# Side-chain changes in a minibinder for an RloB domain protein

The target is an RloB domain-containing protein from Pseudomonadota, possibly just one domain of it. Its binding site combines a proline-rich loop and the start of a helix with a neighboring polar patch.

Target sequence: MPRKQRHVSLTTLLIVGEGSDDKAFIDHLKNLFQQRYSGRKVTVKAGDGGSPGNIITHASRAYQAEAYNQRYLVLDADIPPTPAEQKNAQAAGYGIILWQPQCLEGALLDVLGEGVQAHESSQALKQRLHPRLAAHHTRPEAYAVLFSQPVLAATQNSSVAEVRDLLLGA

Starting minibinder, 77 residues in two helices: GPLTEEEKEEKKRILREQLAFLKDRISYWAKAIPKNFEEFVENGFNKKDLDKWIESIDYFQKFSKRYIEVLEEYLSV

In silico complex, binder last:
Amino acid sequence: MPRKQRHVSLTTLLIVGEGSDDKAFIDHLKNLFQQRYSGRKVTVKAGDGGSPGNIITHASRAYQAEAYNQRYLVLDADIPPTPAEQKNAQAAGYGIILWQPQCLEGALLDVLGEGVQAHESSQALKQRLHPRLAAHHTRPEAYAVLFSQPVLAATQNSSVAEVRDLLLGA
Amino acid sequence: GPLTEEEKEEKKRILREQLAFLKDRISYWAKAIPKNFEEFVENGFNKKDLDKWIESIDYFQKFSKRYIEVLEEYLSV
Repeated sequence: MPRKQRHVSLTTLLIVGEGSDDKAFIDHLKNLFQQRYSGRKVTVKAGDGGSPGNIITHASRAYQAEAYNQRYLVLDADIPPTPAEQKNAQAAGYGIILWQPQCLEGALLDVLGEGVQAHESSQALKQRLHPRLAAHHTRPEAYAVLFSQPVLAATQNSSVAEVRDLLLGA
Repeated sequence: GPLTEEEKEEKKRILREQLAFLKDRISYWAKAIPKNFEEFVENGFNKKDLDKWIESIDYFQKFSKRYIEVLEEYLSV
């Protein structure tokens, strides 16, 4: 008689992006890289925007009752959390990933091999990227043409690679 | 446990870097506000120039509020 197959415990991962654009792009990454039957359940949420401290506090309270094995916040790098805010995130069980350079749109332009200048505001970077997307920037399908699976699999951008690797289970 | 003097100084160093960046952003947007207002008026009160002027006010406020938050932490170390 064949042995019963062992049950594999699901790994539950929560990723909270700063806003709806972050969630949309991370959902796009999830659609491309979360493998079927991986033993992982990935939940992606959006913060309300606002300061890093407010996003951390909200995520800590909103998802406190749910049992996640891993928790991450993905935030912009241009206004990073303070040491106290980082400590609060750690106390609530969250790792932090910062989009490099500067913000989500900076990271995405970097994926495309385009320069991002230190003086460019996040609004200027949005204006450089958003008109080129295939749909509204708050929808995951917006990212499908420019940020295909081969492009994102090959990227040297450290922050995008880090989020991708979380979704792959690394 | 209470922070060591070395840990306090490292936190202050990080916060000083954050304050310096925010000061630069505040200074940039403070200068943009009157410039964008002048363009709005000079170009005949069009929507594009209005939105640019409003944007400069919004960024100045955003960075100023963040500066205060970071400063409060710095002063509490």

The target's proline-rich stretch runs from D78 to E85, and its polar patch lies around H119, S121 and Q123. Every structure and change in binding here is computed rather than measured. Each variant is compared with the reference, the best design so far.

## F21Y and R66K

What happens with F21Y in the binder's first helix and R66K in its second? The modelled interaction gets much weaker. Binder F21 rests against target D78, while R66 touches target P52 and I79, hydrogen-bonds to the P80 backbone and forms a salt bridge with E85. The variant cannot be placed reliably. Lysine keeps the charge but may not bridge these partners as arginine's broad tip does.

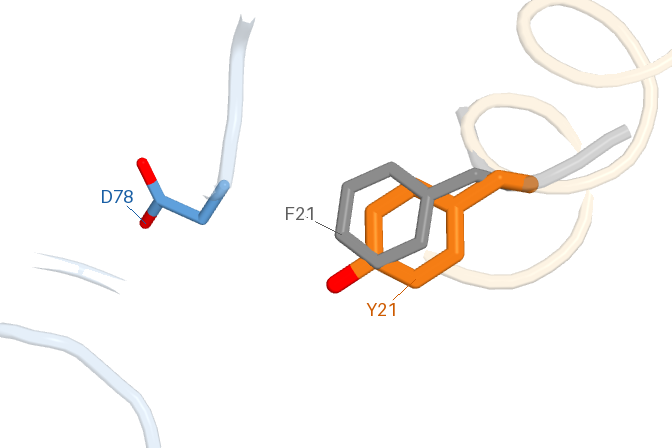
F21Y near target D78, overlaid on the reference pose, with the old side chain gray, the new one orange and the target blue. Here and below, any dashes link polar atoms that lie close in one sampled model; some don't hold up in repeat predictions, and the text doesn't count them.

## L15Y and K62V

How do L15Y and K62V fare? They are computed to be strongly unfavorable. Binder L15 sits against target T82 and P83, and K62, on the second helix, grazes target I79. No dependable pose emerges, though tyrosine may be too bulky for the leucine's place, and valine suits helices poorly.

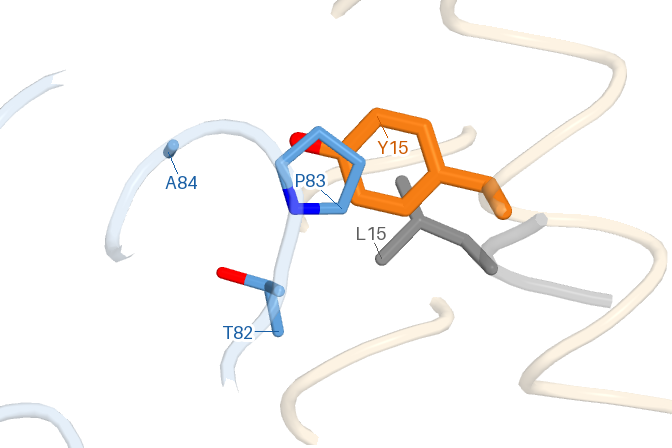
L15Y beside target T82, P83 and A84.

## R25T and K62I

What about R25T with K62I? Predicted binding weakens sharply. Binder R25 only brushes target H119, as K62 does I79, and the variant has no trustworthy placement. Both changes remove a positive charge, but such faint contacts do not explain so large a loss.

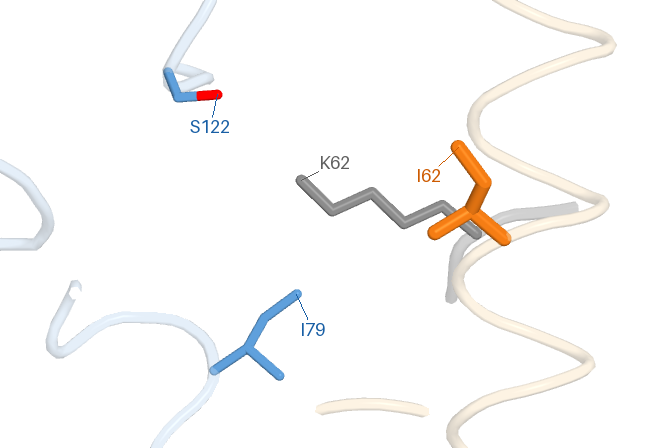
K62I overlaid on the reference pose, near target I79 and S122.

## E55V and R66K

Does pairing E55V with R66K help? No, the modelled interaction gets weaker, and the pose is uncertain. In the reference, binder E55 lies against target Q123, a polar neighbor that may suit valine less well. The arginine that links target P80 and E85 is also replaced again, so either change could be responsible.

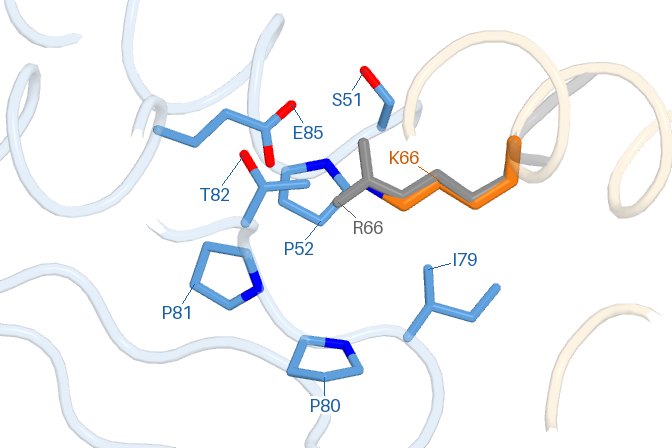
R66K overlaid on the reference pose, among target P52, I79, P80 and E85.

## F21K and K48E

What do F21K and K48E do? The pair is computed to be unfavorable. Lysine at binder position 21 could in principle pair with target D78, which the phenylalanine touches, but no reliable pose supports this. Binder K48 has no steady target contact, so the contacts leave the loss unexplained.

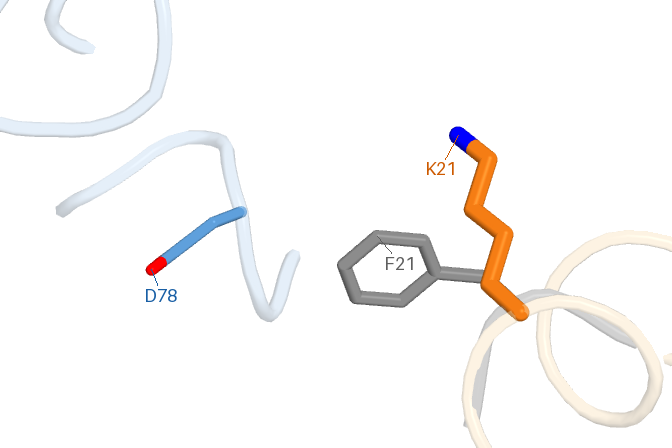
F21K overlaid on the reference pose, next to target D78.

## Q18L and Y59E

How does the binder respond to Q18L and Y59E? Its predicted binding gets weaker, with no clear pose. Binder Q18 lies against target P80 and hydrogen-bonds to the P81 backbone, a bond leucine's side chain cannot make. Binder Y59 hydrogen-bonds to target S122 and the Q123 backbone, so both parts of the site may be disturbed.

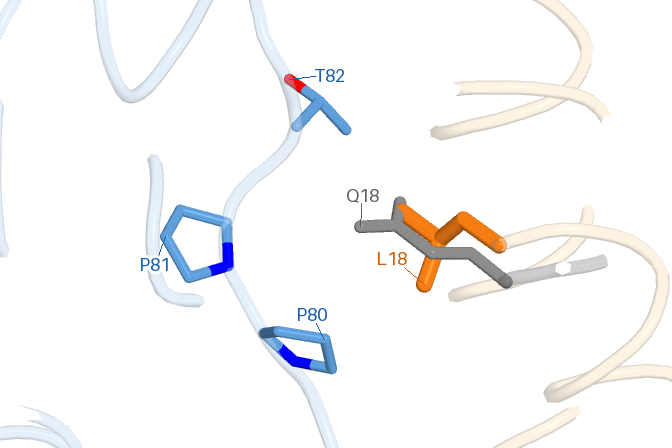
Q18L beside target P80, P81 and T82.

## F21Y and Y59E

What if F21Y and Y59E come together? The modelled interaction gets much stronger, and this variant replaces the starting design as the reference. Binder Y21 still rests on target D78 and adds a hydrogen bond to its backbone. Binder E59 gives up the tyrosine's bonds and settles against target S121.

Elsewhere, binder R25 gains a hydrogen bond to the target's A118 backbone, binder Y28 meets H119, and binder E55 hydrogen-bonds to S121. This suggests a better fit along the polar patch, though neither change can be credited alone. Both also appear in earlier losing pairs, which casts suspicion on their partners there, R66K and Q18L.

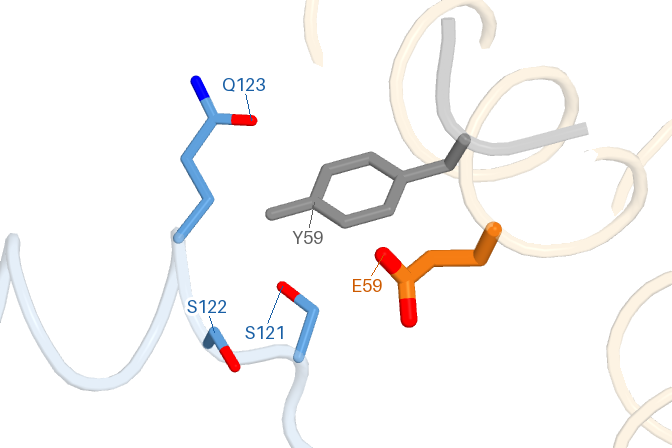
Y59E alongside target S121, S122 and Q123.

## I14F and L15E

Where do I14F and L15E lead? They give a much weaker modelled interaction, without a reliable pose. Binder I14 and L15 both cover target P83 from the first helix. A proline ring offers a nonpolar surface, so glutamate's charge is probably a poor match, and phenylalanine may crowd it.

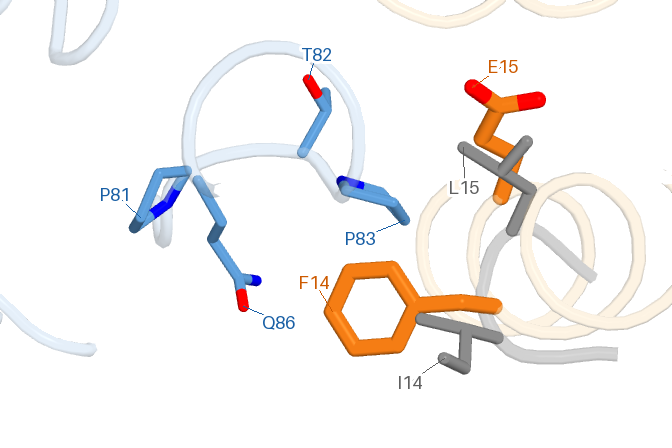
I14F and L15E around target P81, T82, P83 and Q86.

## Y21G and R25K

What comes of Y21G with R25K? The pair is computed to be favorable and is carried into the reference. Glycine loses the tyrosine's contacts with target D78. Binder K25, however, keeps the hydrogen bond to the target's A118 backbone and adds one to Q102. The new bond may outweigh the loss, or removing the ring may leave the lysine more room.

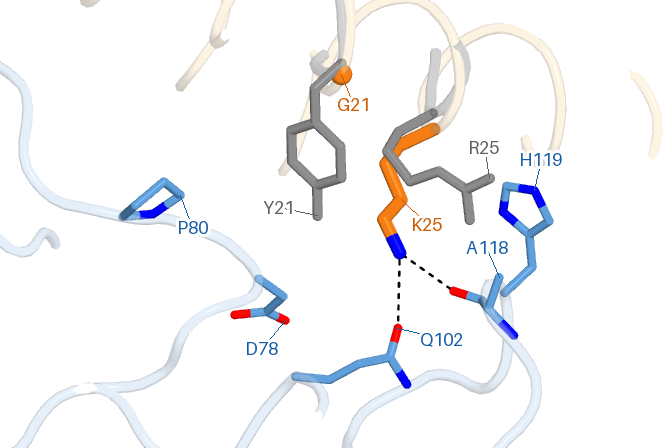
R25K and Y21G with target D78, P80, Q102, A118 and H119.

## L15F and E73F

Are L15F and E73F an improvement? No, predicted binding gets far weaker, and the binder's placement is unresolved. Binder E73 hydrogen-bonds to target T82 and the A84 backbone, near the start of a helix, where exposed backbone NH groups suit a carboxylate. Phenylalanine cannot make those bonds, and at binder position 15 it may fit against T82 and P83 less well than leucine.

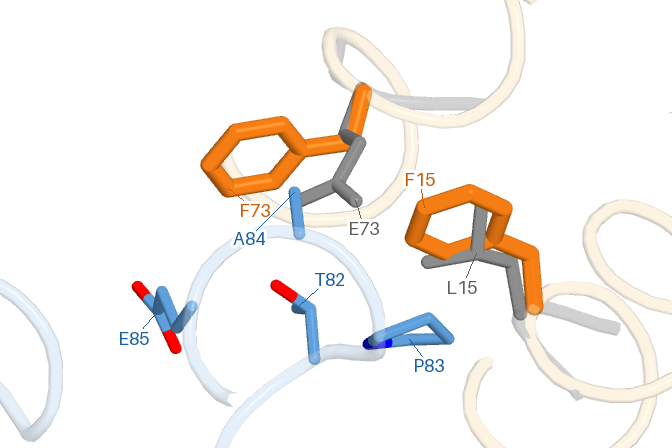
E73F and L15F near target T82, P83, A84 and E85.

## Y28S and E59T

What is the effect of Y28S and E59T? The modelled interaction weakens. Binder S28 loses the tyrosine's contact with target H119, and T59 only skims target Q123 where glutamate lay against S121. The hydrogen bonds from binder K25 to target A118 and binder E55 to target S121 also disappear. The longer side chains may help seat this end of the binder.

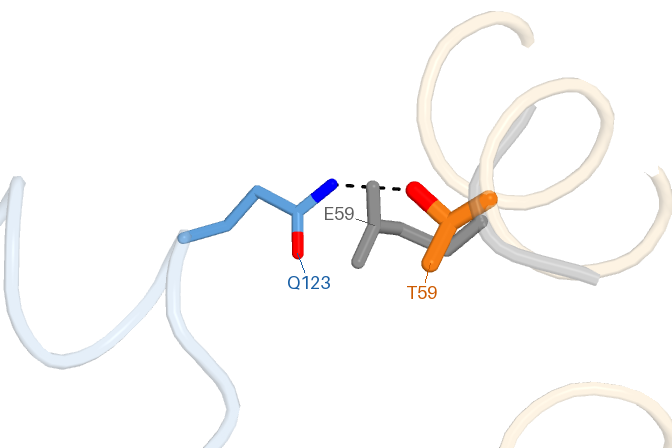
E59T near target Q123, with the reference binder overlaid on the new pose.

## F63W and E73Q

How do F63W and E73Q compare with the reference? They are computed to be unfavorable. Binder W63 reaches target D78 as well as I79, but neighboring K62 loses the salt bridge to D78 and the contact with I79 that it has in the reference. Binder Q73 keeps the hydrogen bond to target T82 yet lets go of A84, and binder E55 no longer rests against target S121. Tryptophan may displace the lysine, and a neutral amide may suit the helix start less well.

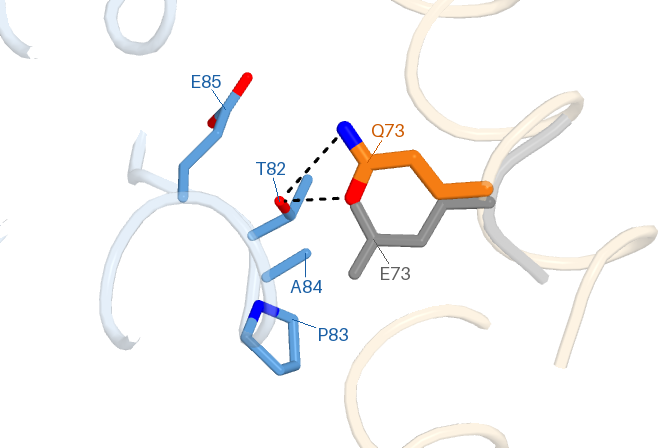
E73Q beside target T82, P83, A84 and E85.

## I14Y and R66P

What follows from I14Y and R66P? Predicted binding becomes much weaker, with no credible pose. Proline cannot reproduce the arginine's bonds to target P80 and E85, and it probably distorts the binder's second helix. Tyrosine also puts a larger ring where isoleucine meets target P83.

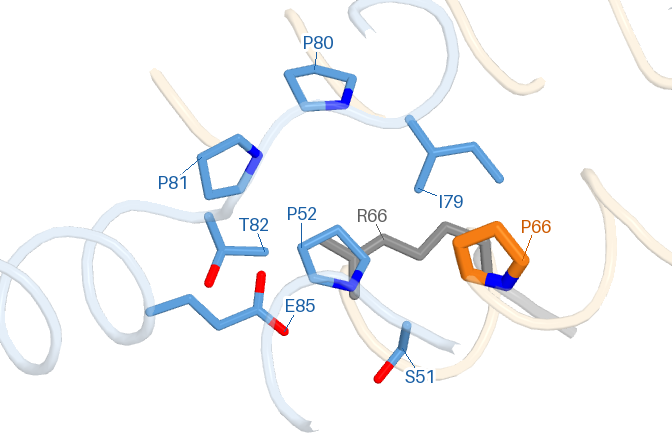
R66P overlaid on the reference pose, among target P52, I79, P80 and E85.

## R66Q and V70Y

How do R66Q and V70Y turn out? They are computed to be highly unfavorable, and the pose is again in doubt. Glutamine lacks the charge for a salt bridge with target E85. One helical turn along, tyrosine may be too large for the spot where the starting design's V70 touches target T82.

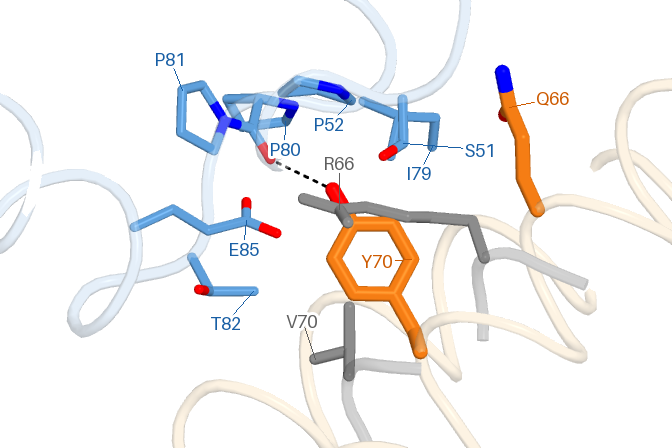
R66Q and V70Y with target P52, I79, P80, T82 and E85.

## K11V and L71K

What do K11V and L71K bring? The modelled interaction gets stronger, and the variant becomes the reference. Binder V11 touches target P83, as the lysine did, while position 71 has no steady target contact before or after. Valine may better match the nonpolar proline and lysine may suit solvent, but the contacts alone do not explain the gain.

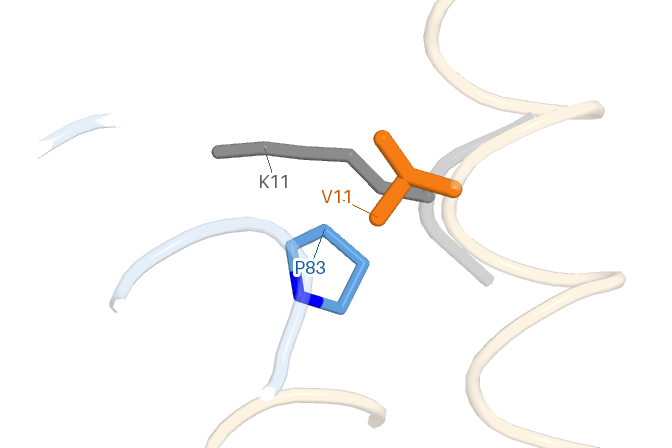
K11V next to target P83.

## The design with K11V, F21G, R25K, Y59E and L71K

This last variant is the best overall, with a confidently modelled interface and much stronger predicted binding than the start.

Final sequence: GPLTEEEKEEVKRILREQLAGLKDKISYWAKAIPKNFEEFVENGFNKKDLDKWIESIDEFQKFSKRYIEVKEEYLSV

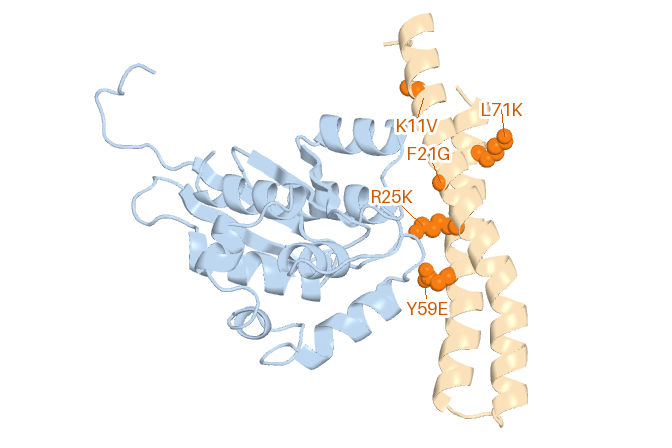
The final complex, with the target pale blue, the binder pale orange and side chains that differ from the start as orange spheres.

## What this target wants from a binder

Because the changes come in pairs, preferences at single positions are inferences. Along the proline-rich stretch, the predictions favor aliphatic binder residues V11, I14 and L15 around target P83, with F63 against I79. They also favor polar groups that meet the target's backbone and acids: binder Q18 for P81, E73 for T82 and A84, K62 for D78, and R66 for P80 and E85.

At the polar patch, they favor binder Y28 against target H119, with W29, E55 and E59 around S121. Binder position 21 can do without a side chain, at least alongside K25.

The changes to avoid are those found only in variants with weaker predicted binding, notably aromatics at binder positions 14 and 15, glutamate at 15, loss of the carboxylate at 73, and every tested replacement of R66.